Scientist: How does a small helical binder grip a surface where exposed hydrocarbon side chains lie among polar ones? That is the problem posed by this LuxR family transcriptional regulator from the Terrabacteria group.

The target sequence is: MTDEQITVIVAEDSLLVRQGIVSVLEFAADITVLDQCENVTELYDAVARRGPKVVVTDVRMPPLYSDEGIQAATDFHTTHPELGVVVLSQYAEPAYASALLADGSARRAYLLKEGVSQPGQLAAAVRTVASGGSLVDPAVVEALVRDRRKHISSPLNDLTLAERAVLDEIALGKSNSAIARSMYLSERTVEKHINSLFSKLGLGTEPDINRRVMAVLVRLRAEHD

The starting minibinder, 63 residues long, is: MTEAEKQAELERIPNEFLVLFGKYLDYVNAHRSEGEEVPEDDTEEILRRFEGHRQRPREVAAQ

The predicted pose of the binder on its target:
Amino acid sequence: MTDEQITVIVAEDSLLVRQGIVSVLEFAADITVLDQCENVTELYDAVARRGPKVVVTDVRMPPLYSDEGIQAATDFHTTHPELGVVVLSQYAEPAYASALLADGSARRAYLLKEGVSQPGQLAAAVRTVASGGSLVDPAVVEALVRDRRKHISSPLNDLTLAERAVLDEIALGKSNSAIARSMYLSERTVEKHINSLFSKLGLGTEPDINRRVMAVLVRLRAEHD
Amino acid sequence: MTEAEKQAELERIPNEFLVLFGKYLDYVNAHRSEGEEVPEDDTEEILRRFEGHRQRPREVAAQ
Repeated sequence: MTDEQITVIVAEDSLLVRQGIVSVLEFAADITVLDQCENVTELYDAVARRGPKVVVTDVRMPPLYSDEGIQAATDFHTTHPELGVVVLSQYAEPAYASALLADGSARRAYLLKEGVSQPGQLAAAVRTVASGGSLVDPAVVEALVRDRRKHISSPLNDLTLAERAVLDEIALGKSNSAIARSMYLSERTVEKHINSLFSKLGLGTEPDINRRVMAVLVRLRAEHD
Repeated sequence: MTEAEKQAELERIPNEFLVLFGKYLDYVNAHRSEGEEVPEDDTEEILRRFEGHRQRPREVAAQ
């Protein structure tokens, strides 16, 4: 071995899961974990201070448990173009995978979190993104294929991830104040997202129509298909 | 320990850890699907077991 080490930062808010991920990586002789993070703010700081070759991050982390890992990977594409990012997701969500790969697949991997306990899978993903490649869990690939077939007919295509998250909260019956608390946003910011998503869904200011109800029906029809 | 025995043990330890981690990952996910956190006492015990597995390769190599 040439003594080259793949340096890694791990971002995961669950102490137990984070220590398990670190242990899996430390069994690999060519991987060194430089730092551990519990939230996305710590991840940004650690990357800037430590200059790792690879980040292993959860999708959903404090403060919002929304898409912080995806947003960080997108930001790093600009600020740290040589940085490999392995994203761990609890479910095979095509929207998150599409967002991660939107600027190109190089140096990006998307794995199901349950896969970190499979022999060699996490270490292989780390090595792949460090060398410029990409790796996507087959279940996620299948979800992407199914989603692409539905994509041209979905009225939700133009929503940002934040707007989609707000729409999901609306579908759970939450008030704007409840959404604001849940997403750690001001009510004004929630109202801006709502107005934007109504506009994108073609829901105008018609006096006899409840736009909130109509947005949920649009969402339901898109999922049914 | 012979060198062959050491090598076999060093290969076995990561595989045993993966089985352990998979079981505890399922346990964490079961609590989270019910909106709960894993009890602190259980977390500490599991982490103790993780640390034991991390130390075993060094212990084997020192024999």

Colleague: It has to cover the greasy parts without stranding polar groups away from water. All the structures and outcomes here are computed predictions, and none is measured.

Scientist: Take F21L+L25S, in the binder's first helix. What happens?

Colleague: Phe21 lies against target Gly20, Ile21, Val24, Val116 and Ser117, and Leu25 against target Val17. The variant ranks lower than the start and has no reliable pose. Smaller side chains probably leave this patch underfilled, though either swap could be responsible.

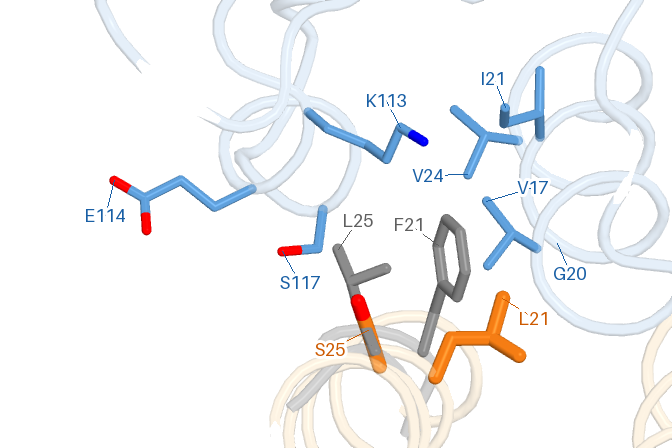
F21L+L25S is laid onto the earlier pose near target Val17, Gly20, Ile21 and Val24, with old side chains gray, new ones orange and target residues blue. In every panel, a dashed line is a polar contact in that particular model; some don't hold up in repeat predictions, and the text doesn't count them.

Scientist: And I13V+F21A, in the same helix?

Colleague: Ile13 touches target Phe27, while Phe21 covers that same patch. Computed binding goes down, and the placement is again uncertain. Both pairs remove the Phe21 ring, which suggests it matters, but neither isolates it.

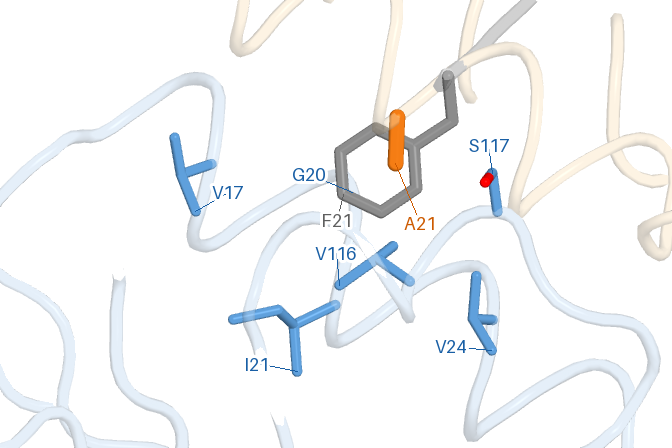
F21A is shown with target Gly20, Ile21, Val24 and Val116.

Scientist: What about P14V alone?

Colleague: Pro14, in the first helix, rests on target Phe27. Valine is predicted to be harmful. With no dependable pose, I can only suggest that proline's compact ring fits the aromatic surface better.

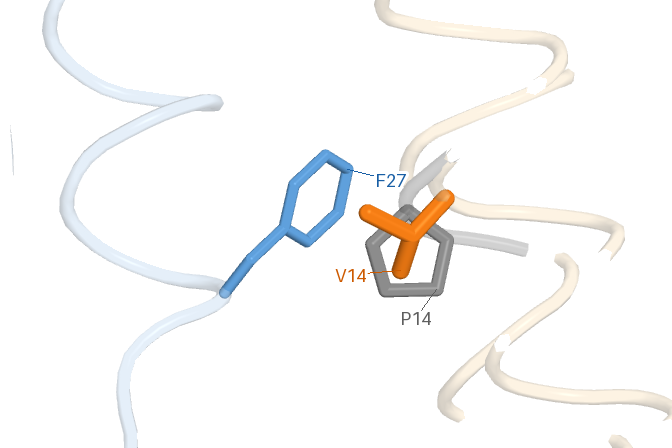
P14V is shown beside target Phe27.

Scientist: Farther along that helix, what does V28L+N29D do?

Colleague: Val28 grazes target Leu16, and Asn29 grazes target Gln90. The ranking hardly moves, so we keep the start. Leu28 brushes target Ser14 and Val17, and Asp29 hydrogen-bonds to Gln90, perhaps merely replacing a bond to water.

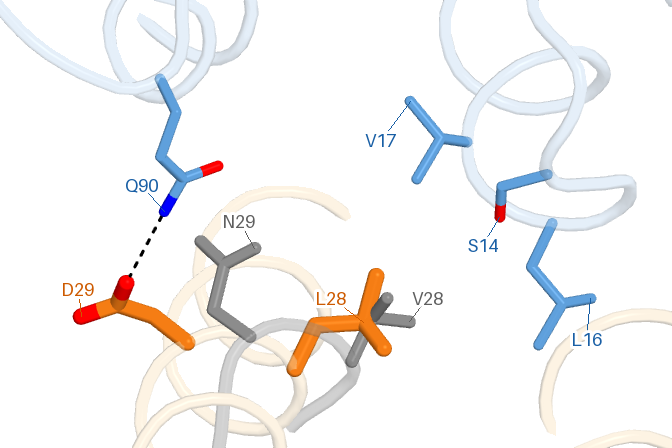
V28L+N29D is shown with target Ser14, Leu16, Val17 and Gln90.

Scientist: How about Y24T+L25M?

Colleague: In the first helix, Tyr24 only skims target Leu16, while Leu25 sits on target Val17. This step is expected to enhance affinity greatly and becomes the best design so far. Thr24 settles against Leu16, Met25 lightly touches target Val17, Lys113 and Ser117, and binder Phe21 and Val28 gain contact with Val17. The helix may seat better, but the credit belongs to the pair.

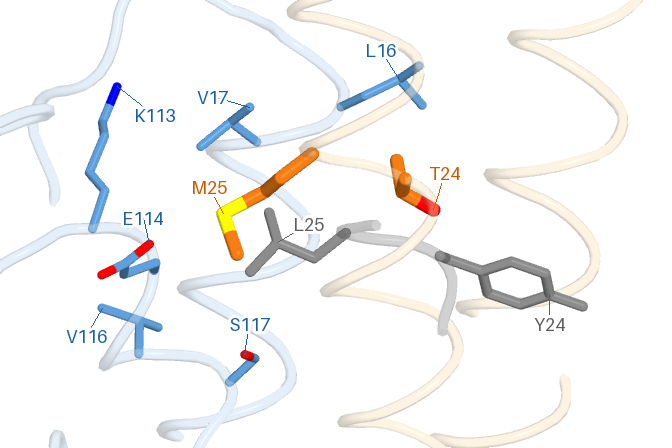
Y24T+L25M is shown with target Leu16, Val17, Lys113 and Ser117.

Scientist: Building on that, what about F17Y+V38K?

Colleague: Phe17, in the first helix, contacts target Gly20, Ser23, Val24 and Phe27, and loop residue Val38 covers target Leu16. Computed binding goes down sharply, and no trustworthy pose emerges. Burying either a hydroxyl or a charge could be costly.

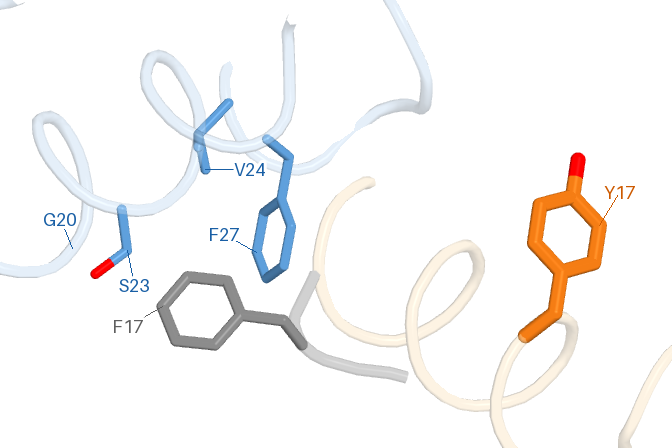
F17Y is laid onto the earlier pose beside target Gly20, Ser23, Val24 and Phe27.

Scientist: What does F50V do in the second helix?

Colleague: Phe50 lies over target Gln19 and Gly20. Valine ranks far lower. It scarcely reaches target Gln19 and Ser23, and binder Leu18 loses target Val24. Valine seems too short to span the gap.

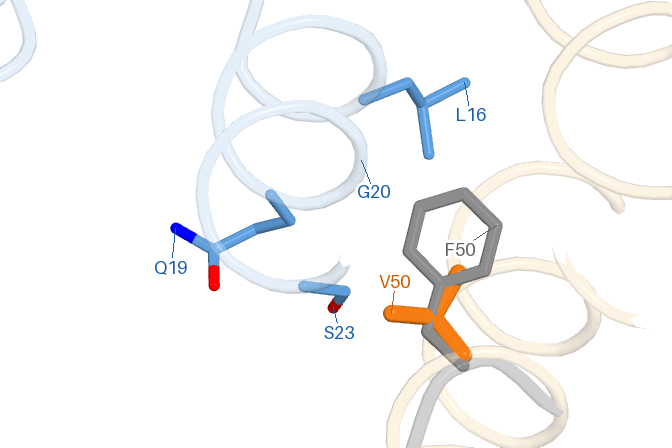
F50V is shown with target Leu16, Gln19, Gly20 and Ser23.

Scientist: And E34M?

Colleague: Glu34, late in the first helix, makes no lasting target contact. The swap is predicted to be harmless but brings no gain, so it is left behind. Methionine finds no partner either, which likely explains why.

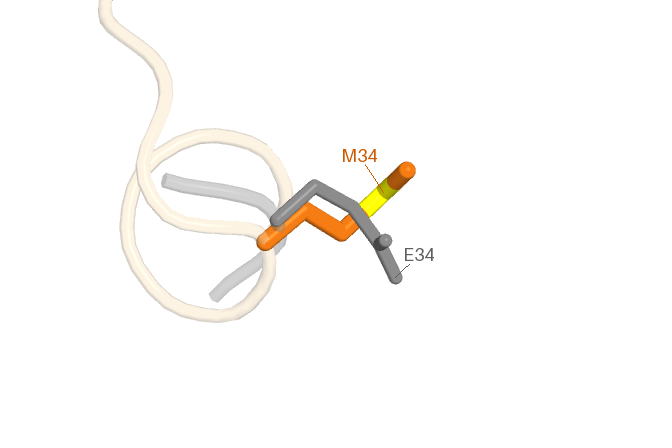
E34M is shown with no target residue near enough to draw.

Scientist: How does F17I fare?

Colleague: It replaces the ring spanning target Gly20, Ser23, Val24 and Phe27, and is expected to reduce affinity greatly. Ile17 keeps all but Gly20. Binder Phe21 loses target Val24, and binder Phe50 trades target Gln19 for Ser23. Glycine has no side chain, so a long nonpolar ring may best fill the hollow it leaves.

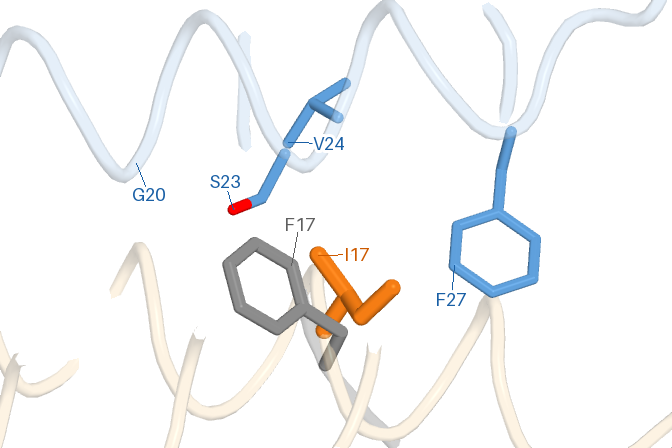
F17I is shown with target Gly20, Ser23, Val24 and Phe27.

Scientist: What about M25G+F50Q?

Colleague: Met25 brushes target Val17, Lys113 and Ser117, and Phe50 covers target Gln19 and Gly20. The pair ranks far lower. Gly25 makes no steady contact, while Gln50 touches Gln19 and hydrogen-bonds to the backbone of target Leu16. That bond may not repay the lost packing, and glycine can also loosen a helix.

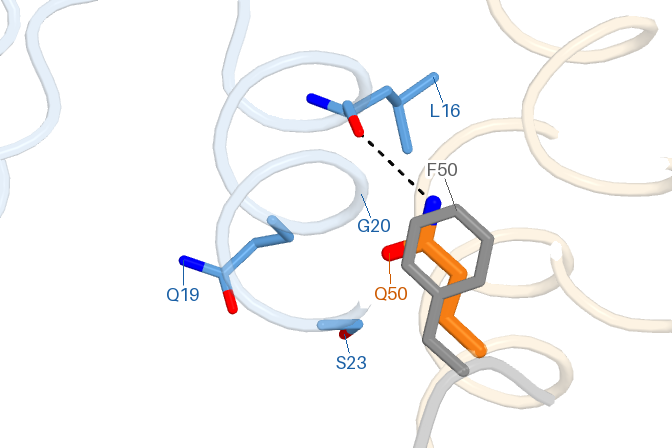
F50Q is shown with target Leu16, Gln19, Gly20 and Ser23.

Scientist: And T24G+F50L?

Colleague: Thr24 rests on target Leu16, and Phe50 on target Gln19 and Gly20. This step is predicted to be very harmful. Gly24 hardly reaches Leu16, and Leu50 has no stable contact. Binder Val38, Thr43 and Leu47 all lose Leu16, although binder Asn29 gains target Gln90. Either swap might loosen the cluster around Leu16.

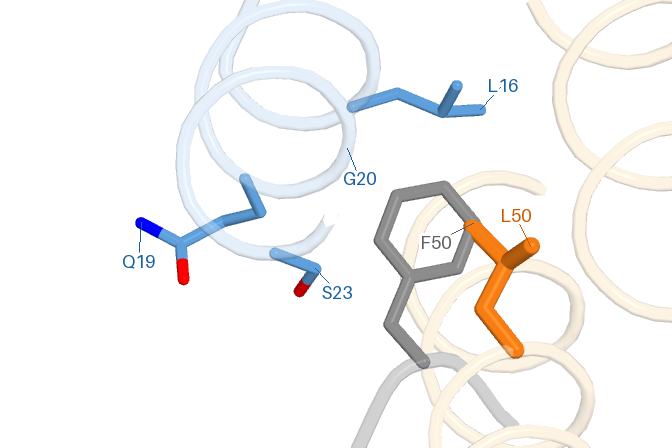
F50L is shown with target Leu16, Gln19, Gly20 and Ser23.

Scientist: What comes of H53Y?

Colleague: His53, in the second helix, just reaches target Phe27. Computed binding goes up, making this the best design so far. Tyr53 touches Phe27 only lightly too, so the contacts don't explain the gain.

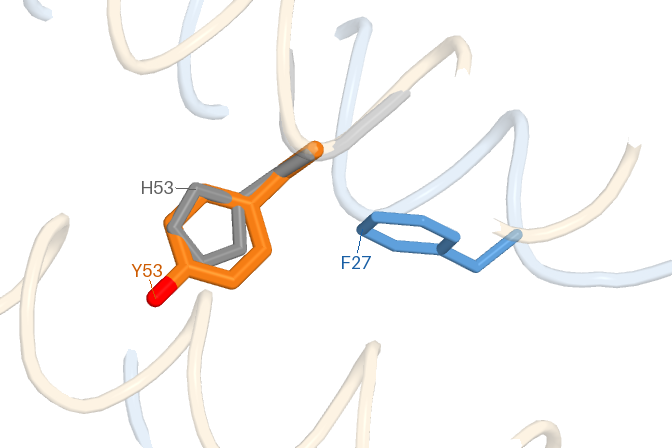
H53Y is shown beside target Phe27.

Scientist: Back in the first helix, what about L18M+N29S?

Colleague: Leu18 contacts target Val24, Ser117 and Pro119, and Asn29 grazes target Gln90. The ranking is about level, so neither swap is kept. Met18 adds target Val116 and Gln118, Ser29 hydrogen-bonds to Gln90, and binder Asn15 meets Pro119. Extra contacts apparently need not strengthen predicted binding.

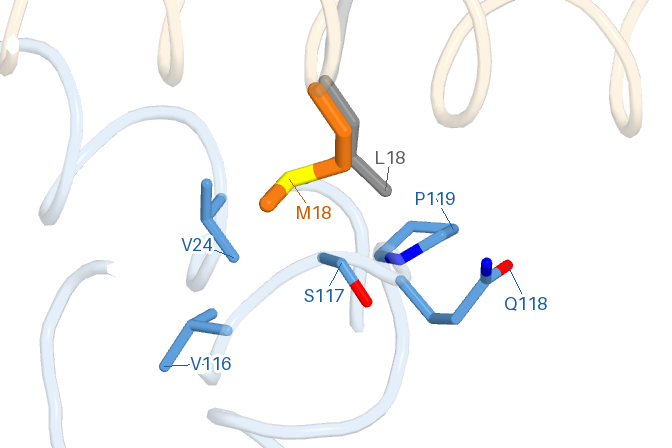
L18M is shown with target Val24, Val116, Ser117, Gln118 and Pro119.

Scientist: And L18S?

Colleague: That removes the same leucine from target Val24, Ser117 and Pro119. Computed binding is essentially unchanged, and leucine stays. Ser18 keeps Pro119 and hydrogen-bonds to the Ser117 backbone, possibly offsetting the lost packing.

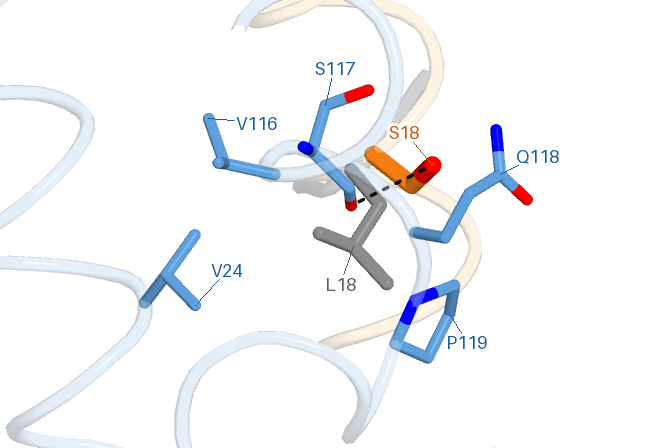
L18S is shown with target Val24, Ser117 and Pro119.

Scientist: What does P57F do?

Colleague: Pro57, in the second helix, leans on target Phe27. The swap is predicted to be helpful and joins the best design so far. Phe57 keeps that contact, while binder Ile13 loses Phe27 and binder Leu18 loses target Val24. Pairing aromatic rings may help, as may removing a proline from the helix.

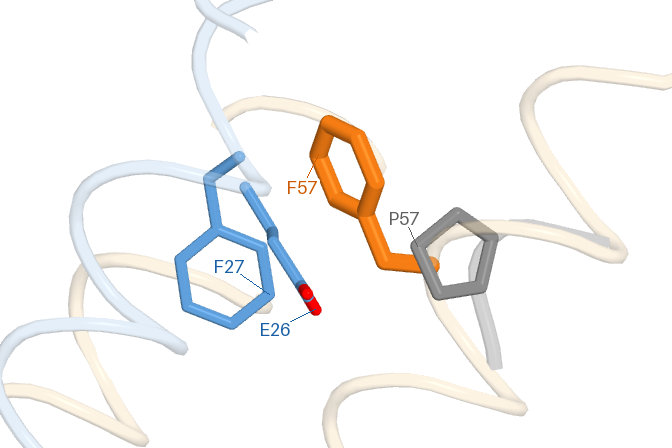
P57F is shown with target Glu26 and Phe27.

Scientist: How about S33K+F50I?

Colleague: Ser33, in the first helix, skims target Tyr184, and Phe50 covers target Gln19 and Gly20. The pair ranks about the same and is not adopted. Lys33 has no steady partner, and Ile50 holds Gln19. Binder Arg54 gains a hydrogen bond to Gln19, while binder Arg32 nears the like charge of target Lys113. So a ring at 50 seems dispensable here, though the other swaps now present cloud comparison with valine, glutamine and leucine.

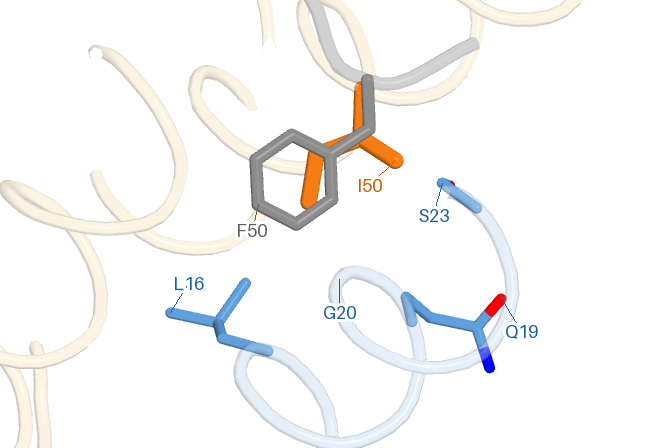
F50I is shown with target Leu16, Gln19, Gly20 and Ser23.

Scientist: And F57Y?

Colleague: Phe57 lies against target Phe27. Expected affinity holds steady, so phenylalanine stays. Tyr57 keeps the contact and hydrogen-bonds to the Phe27 backbone, suggesting that the shared ring matters more than the hydroxyl.

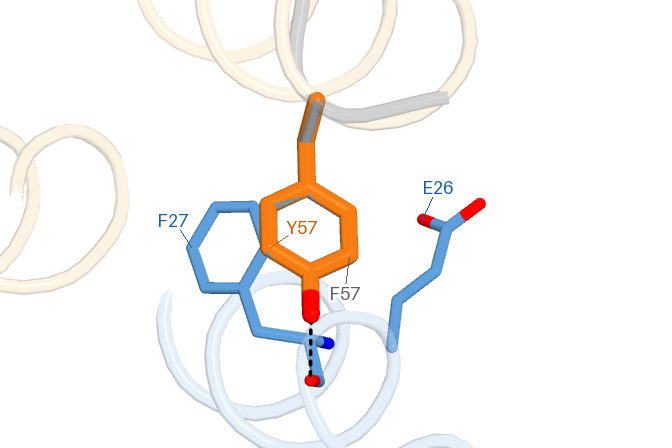
F57Y is shown with target Glu26 and Phe27.

Scientist: What about L18N?

Colleague: Leu18 now touches target Ser117 and Pro119. The swap is predicted to be harmless, with no gain to carry forward. Asn18 retains only Ser117, so this position probably contributes little.

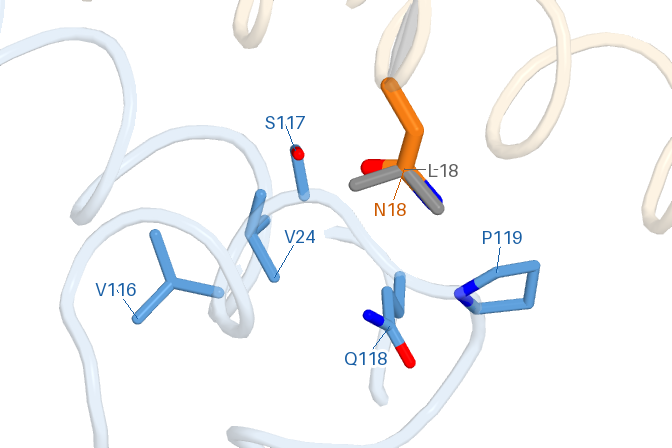
L18N is shown with target Val24, Ser117 and Pro119.

Scientist: Which design ranks highest overall?

Colleague: The one carrying Y24T+L25M+H53Y+P57F, which ranks far higher than the start and has a confidently predicted interface.

Its sequence is: MTEAEKQAELERIPNEFLVLFGKTMDYVNAHRSEGEEVPEDDTEEILRRFEGYRQRFREVAAQ

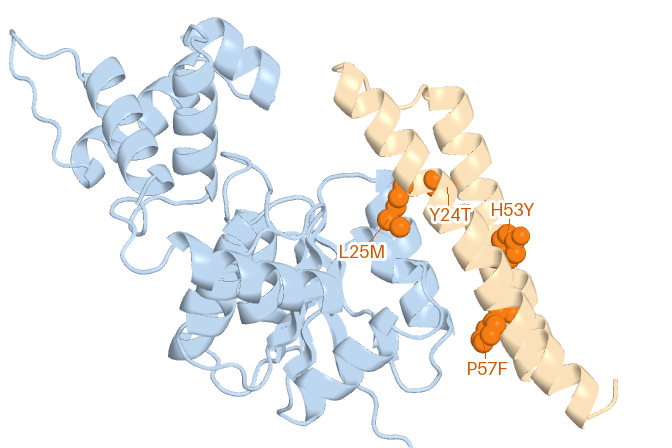
The whole final complex shows the target in pale blue, the binder in pale orange and side chains that differ from the start as orange spheres.

Scientist: So what does this target want from a binder?

Colleague: The predictions favor nonpolar cover along the target helix from Leu16 to Phe27. Around target Gly20, they favor phenylalanine at binder position 17 and, on evidence from paired swaps, at 21. Position 50 suits phenylalanine, with isoleucine tolerated in one setting. Binder Thr24 and Met25 are favored together near target Leu16 and Val17, with binder Val28, Val38, Thr43, Ile46 and Leu47 also surrounding Leu16. Near target Phe27, the preferred binder residues are Pro14, Tyr53 and an aromatic ring at 57.

Binder positions 18, 29 and 34 tolerate the swaps tried, and added hydrogen bonds bring no clear computed gain. The predictions argue against valine at 14 or 50 and isoleucine at 17. Less certainly, because the swaps come in pairs, they argue against shrinking Phe21, a hydroxyl at 17, a charge at 38, and glycine at 24 or 25.